Substitutions in a nanobody against a MaoC-like domain-containing protein

Target, the MaoC-like domain-containing protein: MPSAPIAVGDVPVFRRTVTETDMVLFAGITGDFAANHTDEEYMRRTVYGTRHVHGALVVGFMSTVAGRALEHARPDGLVPVSLGYDRIRFVRAVFPGQTLRLRYEFVTWDPEELRATATVAAFVEDELVAVGTHVVVWVPADPA

Starting nanobody: EVQLVESGGGLVQAGGSLRLSCVASGINVDEVWMAWYRQPPGNERDWVATIHGGDTIYADSVKGRFTVSRDNAKNTLYLQMNSLEPEDTATYYCWDIDNRIWGQGTLVTVSS

The site lay across several target strands and neighbouring loops. It offered hydrophobic side chains (V91, F123, L128, V131), two threonines (T119, T133) and two loop arginines (R87, R89). Below, target residues are marked as such, and all others belong to the nanobody, numbered sequentially rather than by an antibody scheme. Every structure and binding outcome here came from computation, not experiment.

The first candidate carried G54S and D55Q in CDR2. G54 had grazed target V107, and D55 had hydrogen-bonded to target T133. A large predicted gain over the starting design made this the current lead. Q55 bonded to both target T119 and T133 and rested against target V107, while S54 stayed peripheral and K63 lost its salt bridge to target E105. Glutamine's longer reach may have helped, but neither substitution was tested alone.

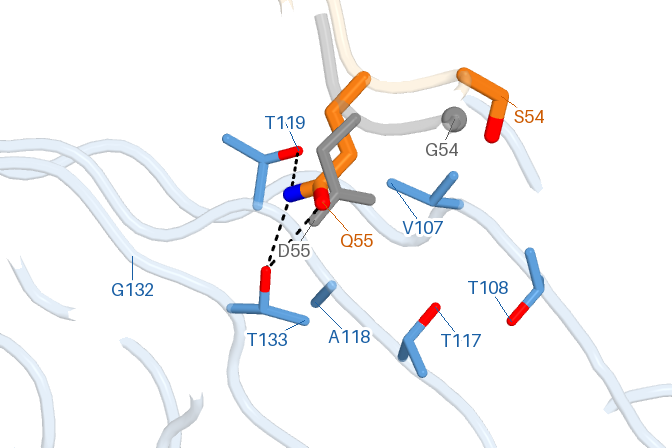
G54S and D55Q near target V107, T119 and T133, with old side chains gray, new ones orange and target residues blue. Each close-up shows one of several predicted models, with close polar atoms joined by dashes; the text counts only contacts that most of the models share.

Next, Q55D restored the aspartate beside those threonines, while I57V shortened a side chain lying against target T119 and F123. Predicted binding was essentially unchanged, and the current lead stayed. D55 bonded to both threonines, and V57 met target A121 and F123, so glutamine was apparently not required for the paired bonds.

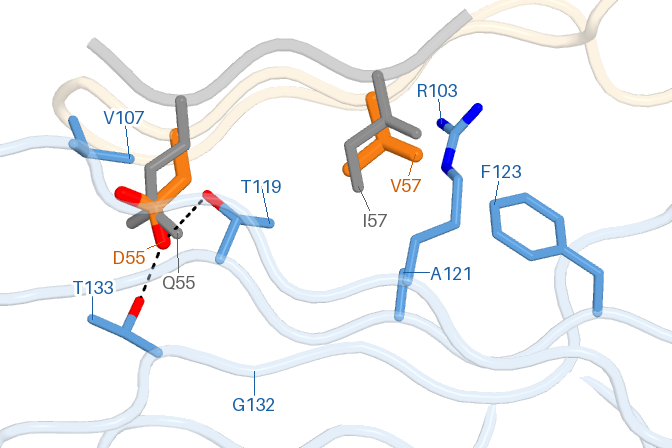
Q55D and I57V beside target T119, A121, F123 and T133.

Q55Y replaced the same threonine-binding glutamine, and R100N removed a CDR3 arginine bonded to the backbone of target F90. The result was a large predicted loss. Y55 lay against target E105, V107 and T119 without the hydrogen bonds, and N100 made no lasting contact. Losing polar bonds at either position could explain it.

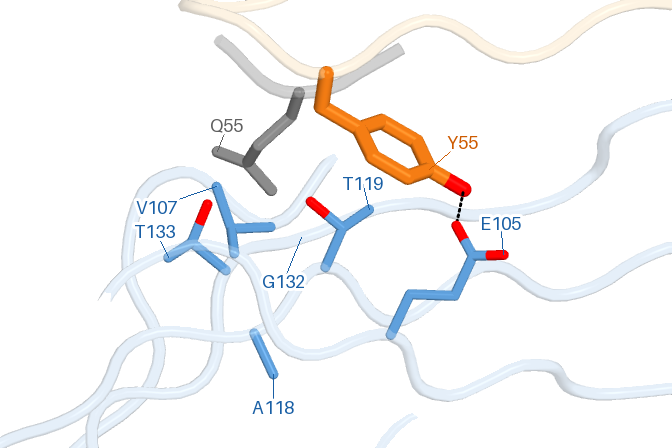
Q55Y among target E105, V107, T119 and T133.

H52F changed a CDR2 residue resting on target R87, and I57V again trimmed the contact with target T119 and F123. The pair brought a predicted gain and became the current lead. F52 stayed on target R87, V57 settled against target A121 and F123, and framework residues W47 and S61 added contacts with target E127 and D126, respectively. Together the substitutions may have let the framework sit closer.

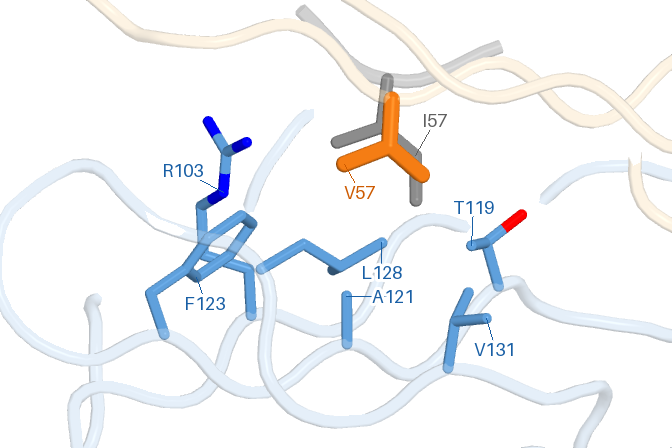
I57V near target T119, A121 and F123.

E31Q and F52W both altered neighbours of target R87, which E31 in CDR1 held through a backbone hydrogen bond and F52 through packing. A large predicted loss followed. Both contacts survived, leaving the cause unclear. Removing a negative charge near arginine or adding a bulkier ring might have been responsible.

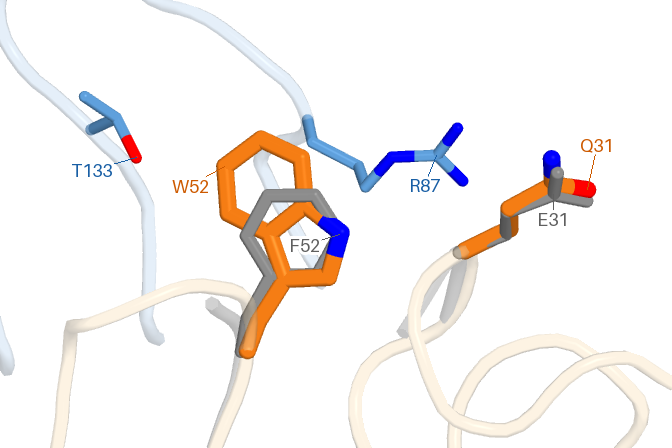
E31Q and F52W with target R87 and T133.

F52L exchanged the ring on target R87 for an aliphatic side chain, while T56L replaced a residue that brushed target E105. The prediction hardly moved, and neither was kept. L52 still leaned on target R87, L56 had no regular partner, and D98 lost its salt bridge to that arginine. An aromatic ring at 52 seemed dispensable.

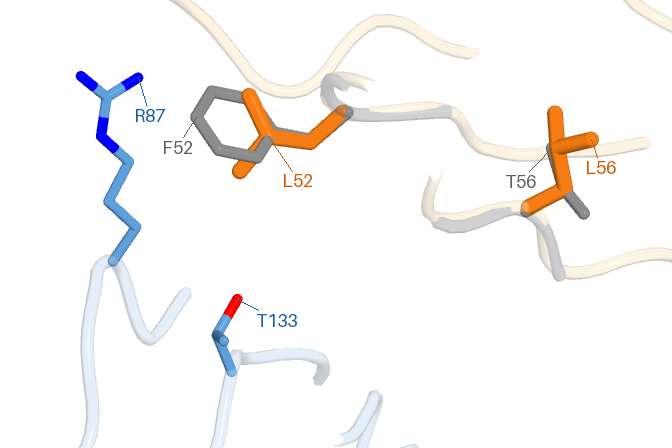
F52L and T56L with target R87 and T133.

Another candidate paired E31Q, at the backbone bond to target R87, with V57F, where valine had touched target A121 and F123. It showed a large predicted loss. Q31 kept its bond and F57 contacted target T119 and A121, but framework contacts with target R101, D126 and E127 disappeared. The ring may have pushed the framework away, though the lost charge at 31 could also have mattered.

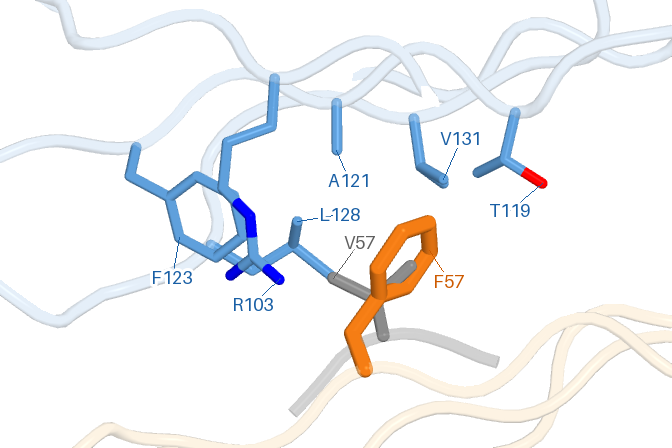
V57F near target T119, A121 and F123.

E31D shortened the acid beside target R87, and V57W enlarged the residue on target A121 and F123. The predicted loss was large. No reliable binding arrangement emerged, so crowding by tryptophan was only a possible explanation.

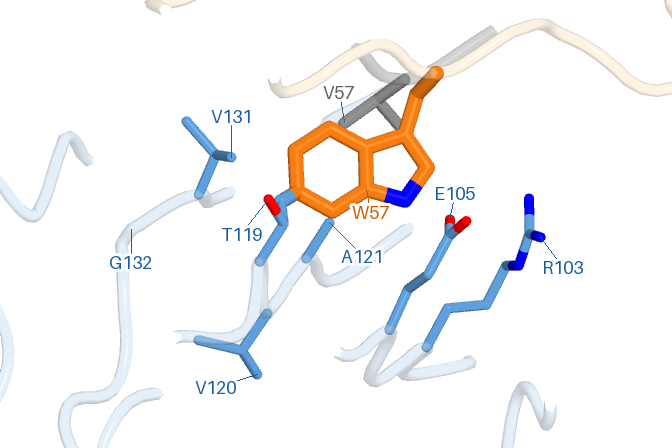
V57W near target R103, E105, T119 and A121.

In CDR1, E31Y replaced the residue bonded to target R87, and V32I changed one that only skimmed it. This too gave a large predicted loss. Y31 preserved the backbone bond, while I32 had no persistent contact. These small differences explained little, although glutamate's charge may have contributed at a distance.

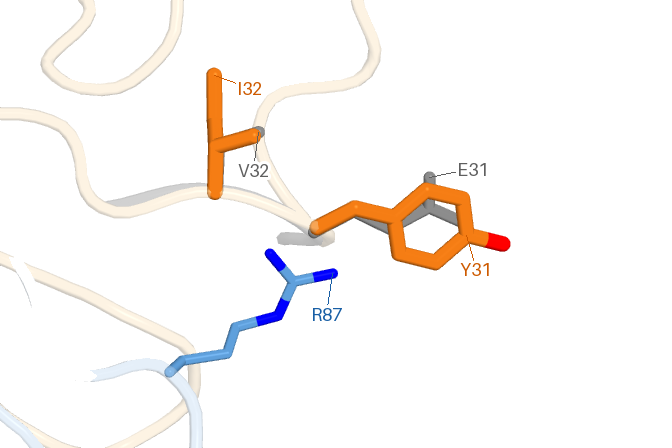
E31Y and V32I beside target R87.

E31D, again next to target R87, came with T50P, where threonine had lain against target L128. Together they produced a large predicted loss. D31 kept the backbone bond and P50 touched target L128 and V131, but W47 lost its hold on target E127 and L128. Proline restricts the backbone and lacks an amide hydrogen, so it may have distorted the strand running from W47.

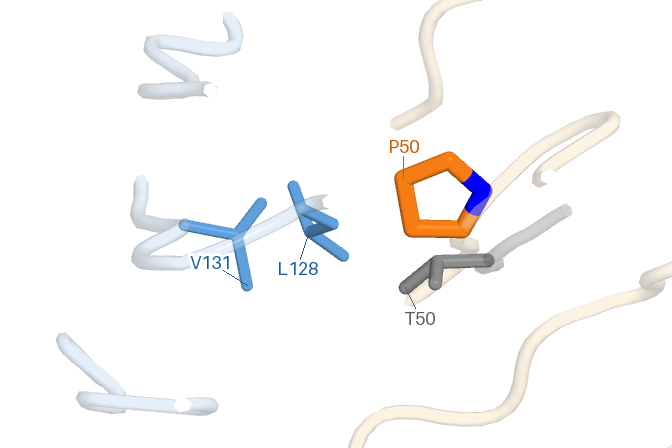
T50P beside target L128 and V131.

W33R and W95V replaced two tryptophans. W33 had bonded to the backbone of target R87 and covered target R89, V131 and G132, while W95 in CDR3 had rested on target V91. The candidate suffered a large predicted loss and could not be placed with confidence. Arginine at 33 plausibly sacrificed broad packing and brought positive charge toward the target's arginines.

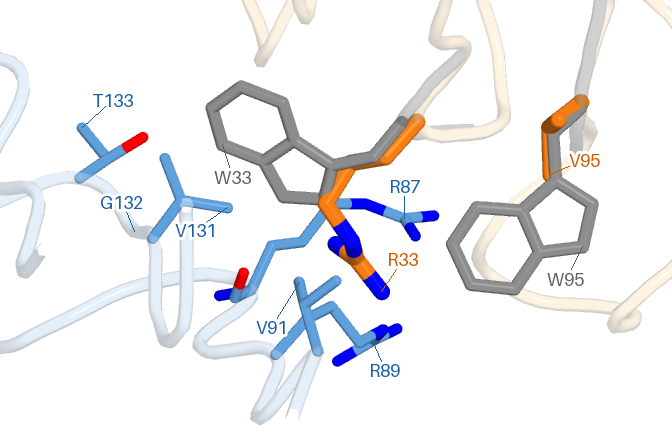
W33R and W95V, overlaid on the earlier design's pose, near target R87, R89, V91 and V131.

T50D put an acid where threonine had met target L128, and T56S altered a faint contact with target E105. There was a large predicted loss, with no dependable model of the complex. A charge against leucine would probably be costly, because it would shed water without gaining a polar partner.

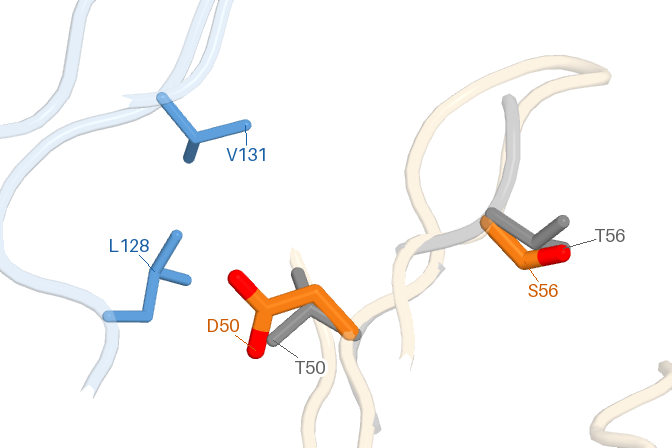
T50D and T56S, overlaid on the earlier design's pose, with target L128 and V131.

Y58E changed a residue at the fringe of target R103, and W95T removed the ring on target V91. Predicted binding stayed about level, so the current lead remained. E58 was still marginal, T95 made no stable contact, and D98 lost its salt bridge to target R87. The packing by W95 appeared to matter little.

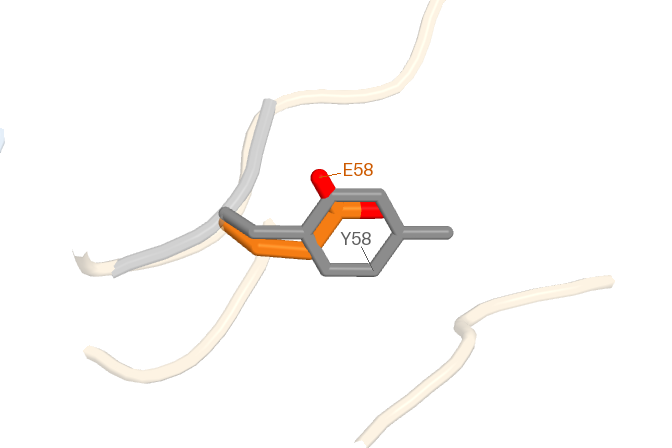
Y58E, with no target residue close enough to be drawn.

V57M lengthened the residue on target A121 and F123, while W95V shrank the one on target V91. This registered a predicted loss. M57 additionally reached target R103, E105 and T119, but V95 lost contact, and W47, T50 and D60 each gave up an interaction. As with phenylalanine, extra bulk at 57 may have unsettled its neighbours.

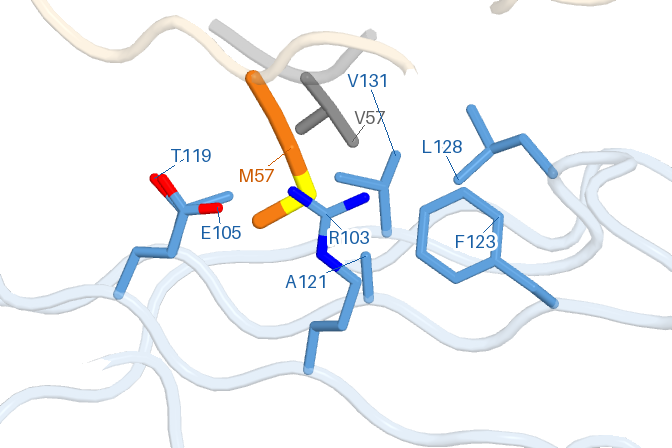
V57M among target R103, E105, T119, A121 and F123.

S54L replaced a serine that grazed target V107 and T108, and W95Y changed the ring on target V91. The outcome was a predicted gain, and both were kept. L54 remained peripheral and Y95 had no consistent contact, but Q55 added a hydrogen bond to the backbone of target G132. The benefit may have been indirect, since neither new side chain's contacts explained it.

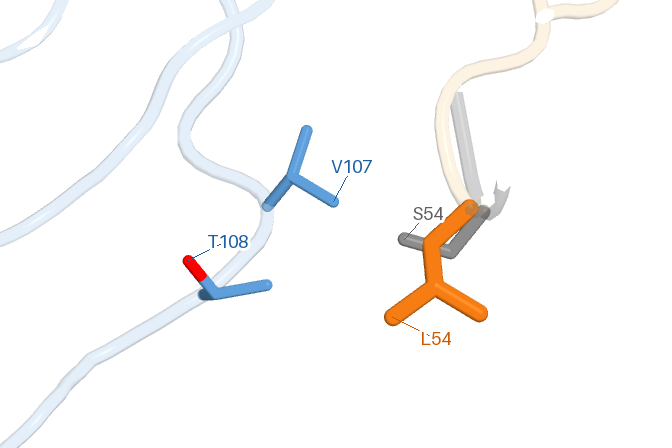
S54L beside target V107 and T108.

That candidate was the best overall, with H52F, G54L, D55Q, I57V and W95Y together giving a large predicted gain over the start and a confidently modelled interface.

Final nanobody: EVQLVESGGGLVQAGGSLRLSCVASGINVDEVWMAWYRQPPGNERDWVATIFGLQTVYADSVKGRFTVSRDNAKNTLYLQMNSLEPEDTATYYCYDIDNRIWGQGTLVTVSS

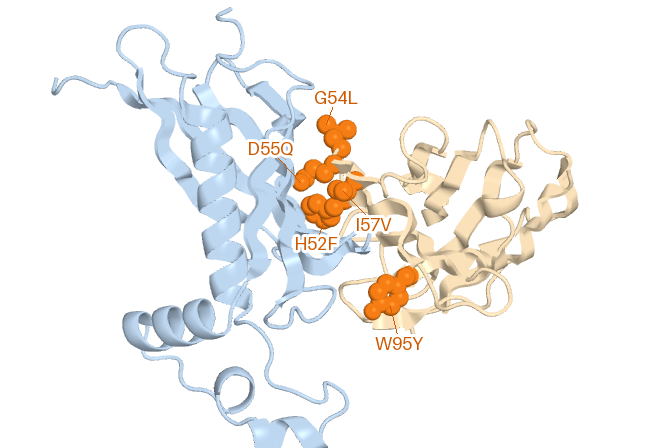
The final complex, with the target pale blue, the nanobody pale orange and side chains that differ from the start as orange spheres.

Around target R87, R89 and V91, the predictions favored keeping the broad ring of W33, hydrophobic I97 and acidic D98, with phenylalanine or leucine at 52. Along the strands, they favored a hydrogen-bonding glutamine or aspartate at 55 for target T119 and T133, a compact valine at 57 for target A121 and F123, and W47 and T50 against target L128. Framework residues D60 and S61 added polar contacts with target R101 and D126, while position 95 did not need tryptophan.

The predictions disfavored larger residues at 57, tyrosine at 55, tryptophan at 52, proline or aspartate at 50, arginine at 33 and every replacement tried for E31. Each came with a second substitution, so these cautions remain inferences. Overall, the favored binder matched the target's threonines with hydrogen bonds and its hydrophobic patch with side chains small enough to preserve the framework contacts.